# Mutational analysis of a minibinder against a pentapeptide repeat protein

The starting design was a 72-residue minibinder that laid its β-strands across a series of loops on its target, a pentapeptide repeat protein from Oscillatoriophycideae. All structures and outcomes described here came from a structure prediction model, and real binding may differ.

Target sequence: MFSDLCKRSYDYKNSGAIGPKANLTGAYLNNANLRFADLSGANLRGAYLSGADLTGANLAAAALSGANLQRASLTGAFLRDARLVGVELQFADLRGADLTGAILEQIQNLEGADFSQVEGLSDLERSYLCGRSSRELGTWNPYTRSNTGQSLGCLPR

Starting design: MRVEEMTFAEAKRFAAEELRRTGAPQIVAKVLDANGRAIQAIAFYLDADGRLRVENNGREIPSSDRVRLFID

This is the structural model for those sequences.
């Protein structure tokens, strides 16, 4: 049985496990290198993606409900029509991500998440996100040098 | 963060200058189709010799394609 240390550095983008519609339910992908991976339509429900690098990844129509994306990089990622119900997004970097049609309901925590320059976020979704607590909207992300409220262009409350 | 749009040829020159100026580890960009829709993500970075490199999913990018750069 492989140790947990071997899993921390695994480069999934070069394995046979990554591709459209991959079944990665509950997968242990913390800190994985998934840059530019094609995960369109993948099942990532409940996946552990804390610290994963998803820069430029294609997650269109992926199922991410309940996933832990804490500290993940989603910079420039394609999340068109992705299901993000109940996700953890603390300190996630979503700068430039395409969220067109994404389902962002029941987010567990988004403190420190950076939504700067996201594409496709509806006014309704922006209102939902900007209506979250002052703690979540005001928590500083030292990596991206922003807080969530600023990144979304939320009006002062 | 700001957004700039230009051709891929122009983006290579711009990204090289910007990365040298700022010391940023990368500049993420999106390749656009004729309707302005993003169809591919790429990252510009400088290798150890200071040469501009492009990381992507392996798809070829014509020099005249337009790109949208996300710049800190």
């Amino acid at each position: 049985m492989f140790s947990d240390l071997c899993k921390r550095s695994y480069d999934y983008k070069n394995s046979g496990a990554i591709g459209p519609k991959a079944n990665l339910t509950g997968a242990y992908l913390n800190n994985a290198n998934l840059r530019f991976a094609d995960l369109s339509g993948a099942n990532l429900r409940g996946a552990y993606l804390s610290g994963a690098d998803l820069t430029g990844a294609n997650l269109a129509a992926a199922a991410l409900s309940g996933a832990n994306l804490q500290r993940a990089s989603l910079t420039g990622a394609f999340l068109r029509d992705a299901r993000l119900v109940g996700v953890e997004l603390q300190f996630a970097d979503l700068r430039g991500a395409d969220l067109t049609g994404a389902i962002l309901e029941q987010i567990q925590n988004l403190e420190g998440a950076d939504f700067s320059q996201v594409e496709g976020l509806s006014d309704l979704e922006r209102s939902y996100l900007c209506g979250r607590s002052s703690r979540e909207l005001g928590t500083w992300n030292p990596y991206t040098r922003s807080n969530t409220g600023q990144s979304l262009g939320c009006l002062p409350r | 963060m700001r957004v700039e749009e230009m051709t891929f040829a122009e983006a290579k020159r711009f990204a090289a200058e910007e990365l040298r100026r700022t010391g940023a580890p990368q500049i993420v960009a999106k390749v656009l189709d004729a309707n302005g829709r993003a169809i591919q993500a790429i990252a510009f970075y400088l290798d150890a010799d200071g040469r501009l490199r492009v990381e992507n999913n392996g798809r070829e990018i014509p020099s005249s394609d337009r790109v949208r750069l996300f710049i800190d």

In the middle of the interface, binder A41 rested against target F36, G56 and F78, flanked by binder A43 on F36 and binder A38 on F78. Binder V28 lay against target T75, while binder M1, V3 and F70 gathered around target Q117. Charged side chains surrounded these contacts: binder E55 paired with target K13 and R35, binder K30 and R68 with target E119, and binder D72 with target R95. Hydrogen bonds joined binder Q26 to target R35 and the backbone of binder A38 to target R80.

In each round, a script mutated the best design so far, termed the reference, and the variant was compared with it.

## 1. E55Y

E55Y, in the binder's fourth strand, gave a far poorer predicted binder and was discarded. The glutamate had formed salt bridges with target K13 and R35 while lying against F36. Tyrosine is bulkier and has no negative charge to offer this basic patch, which may explain the loss. The variant could not be placed reliably on the target, so its new contacts were unknown.

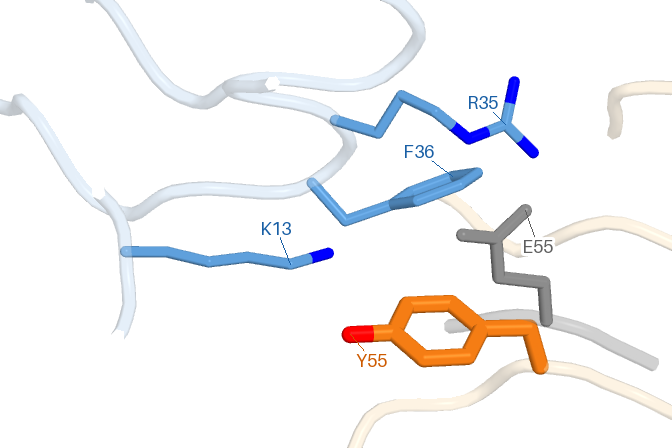
Binder mutation E55Y, with the old side chain in gray, the new one in orange, and target K13, R35 and F36 in blue. Throughout, dashed lines are the polar contacts of just the one model drawn; the text counts only contacts that most of the models share.

## 2. A41L/D72E

The pair A41L/D72E brought a large predicted loss, and the starting design remained the reference. Binder A41, in the third strand, had fitted its methyl group against target F36, G56 and F78, and the C-terminal D72 had paired with target R95. No dependable arrangement of the complex emerged. Since glutamate preserves the charge, crowding by leucine seemed the likelier cause, although the two mutations were not separated.

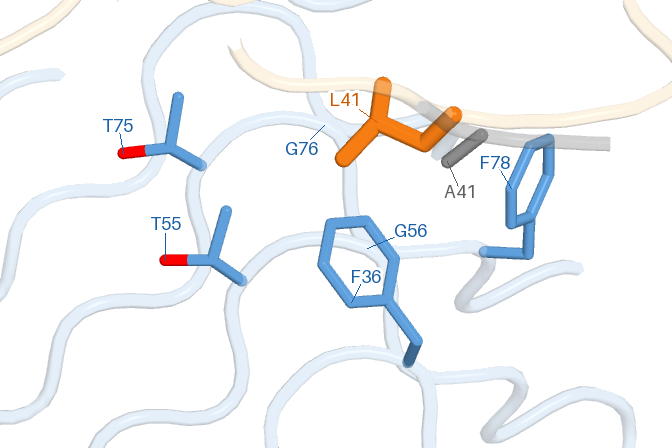
Binder mutation A41L among target F36, T55, G56, T75, G76 and F78.

## 3. Q40H

With Q40H, the design was less likely to bind, by the model, and glutamine was retained. Both side chains at this third-strand position only grazed target F78, so the contacts did not explain the difference.

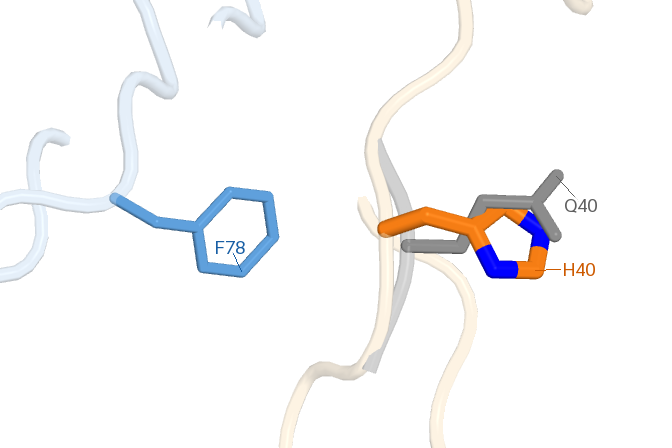
Binder mutation Q40H shown with target F78.

## 4. D72P

D72P produced a predicted gain and became the reference. The binder's last residue gave up its salt bridge with target R95, leaving the proline in only marginal contact with that arginine. The ion pair was evidently dispensable, as exposed pairs at flexible chain ends often are. Proline may have helped by restricting the terminal backbone, but no new contact accounted for the gain.

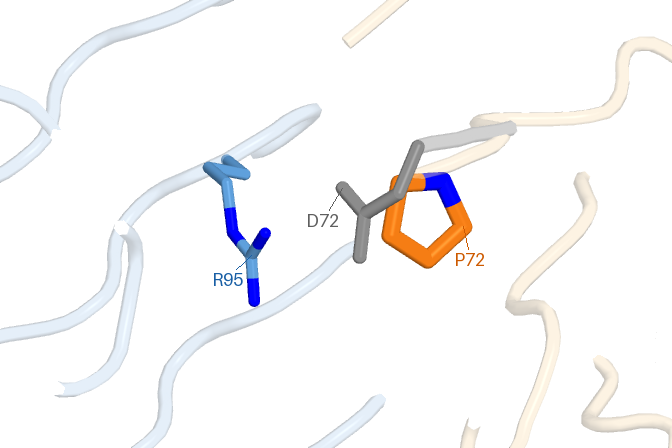
Binder mutation D72P shown with target R95.

## 5. K30E

K30E was predicted to destabilize the complex severely and was rejected. From the second strand, the lysine had run alongside target G76 and F78, hydrogen-bonded to the backbone of G96 and formed a salt bridge with E119. Glutamate cannot donate that hydrogen bond and would bring a negative charge toward target E119. These are plausible reasons why the model found no convincing position for the variant.

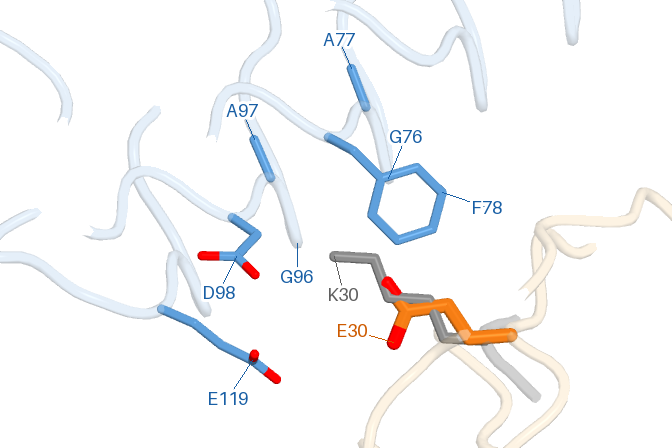
Binder mutation K30E with target G76, F78, G96, D98, E119 and their neighbours.

## 6. A41M

A41M made a much poorer predicted binder, leaving the reference unchanged. The alanine's fit against target F36, G56 and F78 gave way to a complex too uncertain to interpret. Because this mutation stood alone, it showed that a larger residue here was enough to cause a large loss. Target G56 has no side chain and lets the binder approach closely, probably leaving too little room even for flexible methionine.

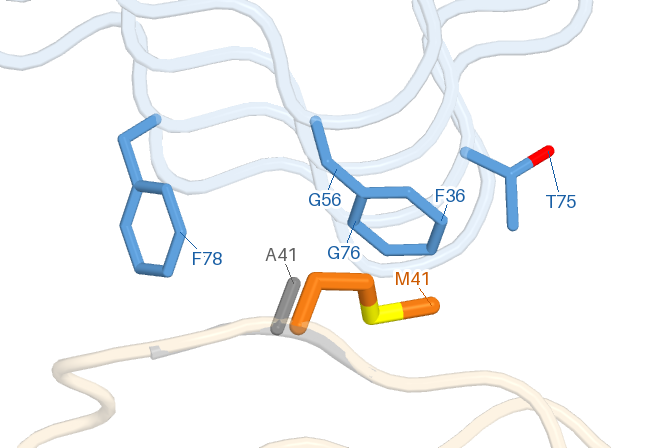
Binder mutation A41M among target F36, G56, T75, G76 and F78.

## 7. I39D/F70S

I39D/F70S left predicted binding essentially unchanged and was not adopted. Binder position 39 merely brushed target F78 with either side chain. In the fifth strand, F70 had rested against target G96 and Q117, whereas serine kept only a faint contact with G96. Elsewhere, binder M1 gained contact with target S116, and the backbone of binder A38 recovered a hydrogen bond to target R80 that the reference had lost. Either the phenyl ring contributed little, or the other changes offset its removal.

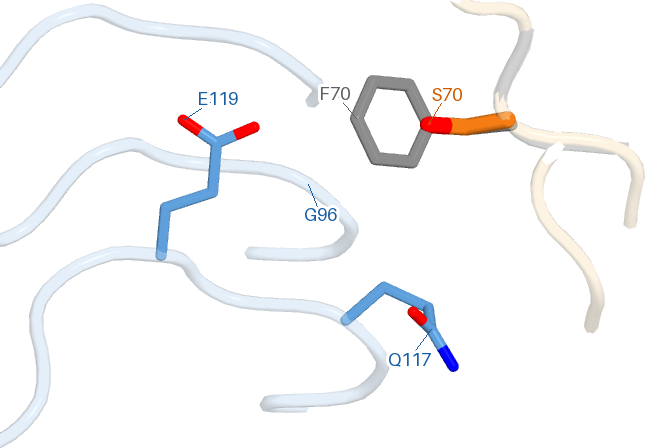
Binder mutation F70S shown with target G96, Q117 and E119.

## 8. E60R/F70Y

E60R/F70Y yielded a better predicted binder, and both mutations joined D72P in the reference. Tyrosine preserved the ring's contacts with target G96 and Q117 and added a hydrogen bond to E119, whose carboxylate is a good acceptor for a phenolic hydroxyl. Binder position 60, in a loop, had no persistent contact with the target before or after. The new hydrogen bond was thus the more evident explanation, although a contribution from the charge reversal could not be excluded.

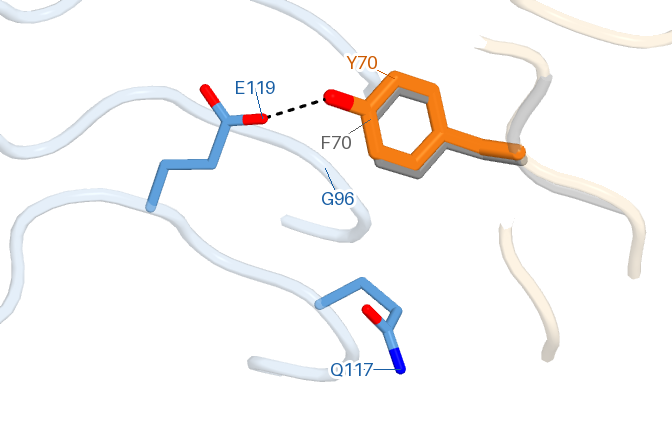
Binder mutation F70Y shown with target G96, Q117 and E119.

## 9. I71L

A predicted loss followed I71L, and isoleucine stayed. Neither residue at this fifth-strand position engaged the target consistently, although binder E55 lost its close packing against target R35 in the variant. Isoleucine, being β-branched, favors strands more than leucine does, so the effect may have been transmitted through the binder's own sheet.

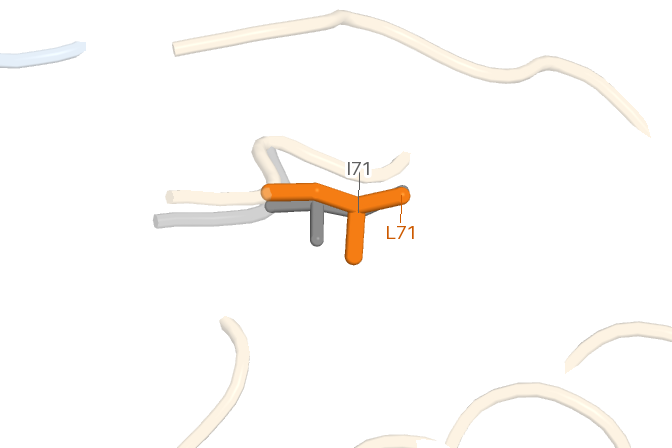
Binder mutation I71L, with no target residue near enough to be drawn.

## 10. A38P

By the model, A38P made the design less likely to bind, and it was set aside. Proline lay against target F78 as the alanine in this loop had, and binder E55 even regained its salt bridge with target K13, which had lapsed in the reference. The contacts therefore did not account for the loss. Proline's ring may have imposed a backbone geometry that suited the loop poorly.

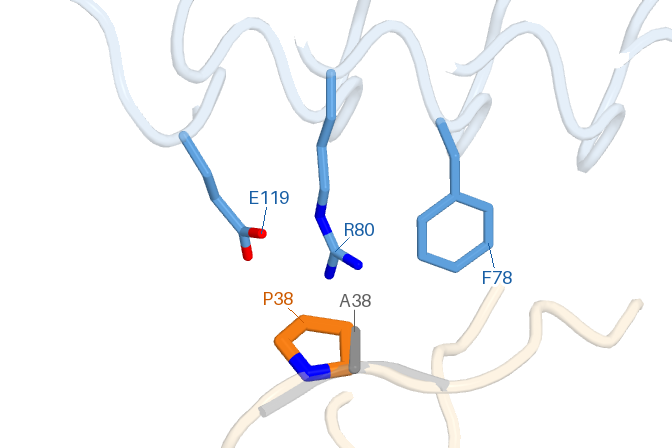
Binder mutation A38P shown with target F78, R80 and E119.

## 11. A41T/N56Q

A41T/N56Q was predicted to destabilize the complex greatly and was not carried forward. Threonine stayed against target F36 and G56 and reached G76, hydrogen-bonding to its backbone, but lost the contact with F78. Binder loop residue 56 gave up a glancing contact with target F36. Neither mutation was tested alone, but the result agreed with the earlier sensitivity of position 41 to size, and the added hydrogen bond did not rescue the variant.

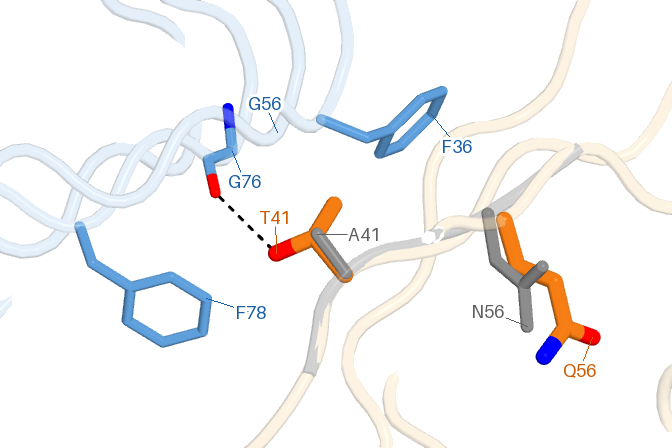
Binder mutations A41T/N56Q with target F36, G56, G76 and F78.

## 12. A38G

A38G was predicted to stabilize the complex and entered the reference alongside E60R, F70Y and D72P. Removing the methyl group cost the contact with target F78, but the backbone hydrogen bond to target R80 returned, as did the salt bridge between binder E55 and target K13. That bridge had also appeared with A38P and was unlikely to explain the gain alone. More plausibly, glycine let the loop turn its backbone toward R80 more easily than alanine did, while proline hindered it.

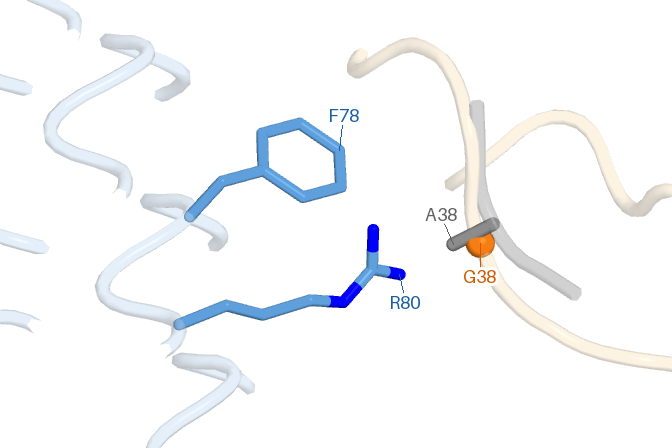
Binder mutation A38G shown with target F78 and R80.

## 13. R37Y/I42S

R37Y/I42S was about neutral for predicted binding, so the reference stood. Binder position 37 remained at the fringe of target R80, and position 42 at the fringe of target F36. Removing a positive charge near R80 brought no net benefit in this pairing. Binder E55 again lost its bridge to target K13, a further sign that this particular ion pair was not decisive.

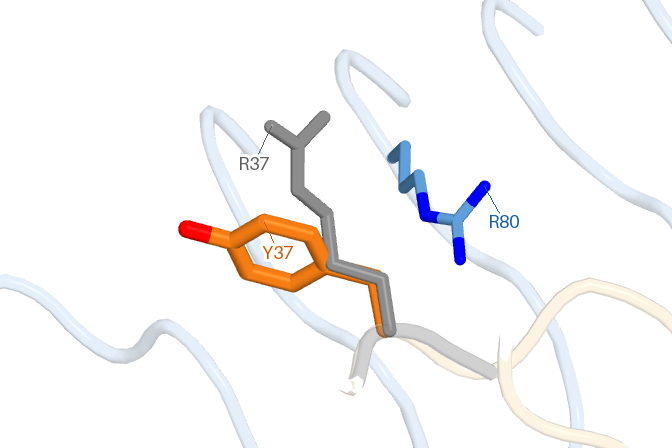
Binder mutation R37Y shown with target R80.

## 14. A43Y

A43Y caused a large predicted loss and was dropped. The alanine, two residues along the third strand from A41 and on the same face, had sat against target F36. Although aromatic rings can stack favorably, the tyrosine variant had no well-defined placement on the target. The gap filled by a methyl group was probably too shallow for a ring.

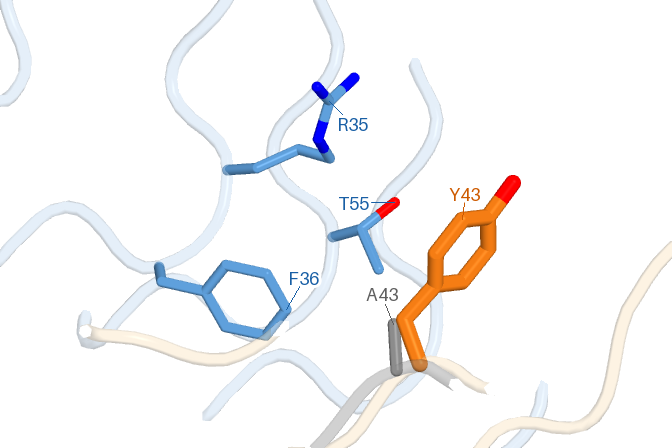
Binder mutation A43Y shown with target R35, F36 and T55.

## 15. V3S/A43F

The V3S/A43F variant was far less likely to bind, by the model, and neither mutation was kept. Binder V3, in the first strand, had contacted target Q117, and A43 had contacted target F36. The new complex was too uncertain to show what replaced these interactions. Given the result for A43Y, the bulk of phenylalanine could have sufficed, while the effect of V3S remained unresolved.

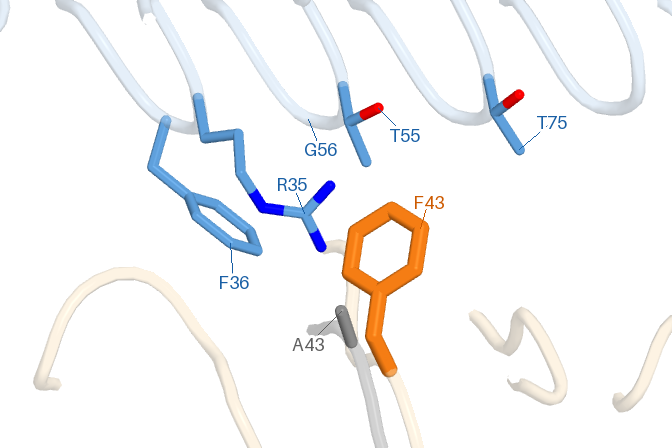
Binder mutation A43F among target R35, F36, T55, G56 and T75.

## 16. Y70S

Y70S gave a poorer predicted binder, and tyrosine was retained. Serine maintained neither the contacts with target G96 and Q117 nor the hydrogen bond to E119, and binder E55 also lost its packing against target R35. Serine had roughly matched phenylalanine in round 7, albeit alongside I39D. Together, the rounds suggested that tyrosine's advantage lay in holding a hydroxyl far enough out to reach E119.

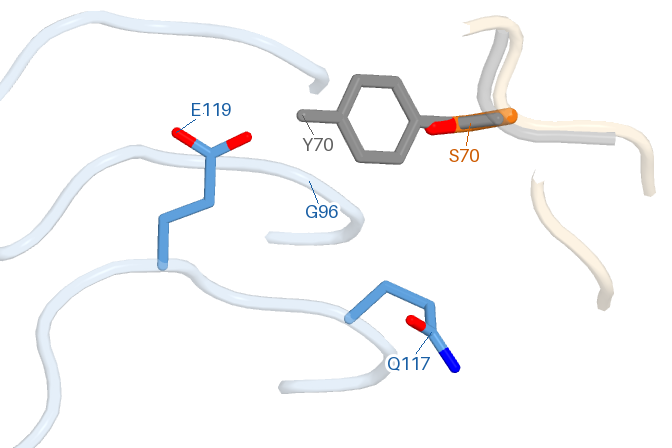
Binder mutation Y70S shown with target G96, Q117 and E119.

## The final design and the target's preferences

The best design, reached in round 12, carried A38G/E60R/F70Y/D72P. It was a far better predicted binder than the starting design, and its interface was modelled with confidence.

Final design: MRVEEMTFAEAKRFAAEELRRTGAPQIVAKVLDANGRGIQAIAFYLDADGRLRVENNGRRIPSSDRVRLYIP

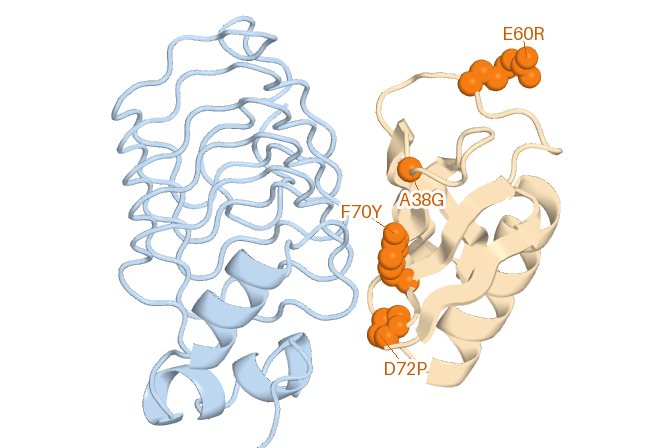
The final complex, with the target in pale blue, the binder in pale orange and the side chains that differ from the start as orange spheres.

The predictions favored a flat binder surface over target F36, G56 and F78, with alanine at binder positions 41 and 43. Around it, they favored complementary charges: binder K30 reaching target E119 and the G96 backbone, and binder E55 facing the basic patch at target R35. Tyrosine was preferred at binder position 70, where it covered target G96 and Q117 and bonded to E119, and glycine at position 38, where the backbone met target R80. At the binder's C terminus, proline outperformed a salt-bridging aspartate. Binder M1, V3, Q26, V28 and R68 also lined the final interface, but none was tested individually, nor was the benefit of R60 established.

The changes most clearly to avoid, by the model, were larger side chains at binder positions 41 and 43, charge reversal at 30, and an aromatic residue in place of the acid at 55. Proline at 38 and serine in place of Y70 were also disfavored, as were Q40H and I71L, which showed that residues with little or no target contact could still affect predicted binding.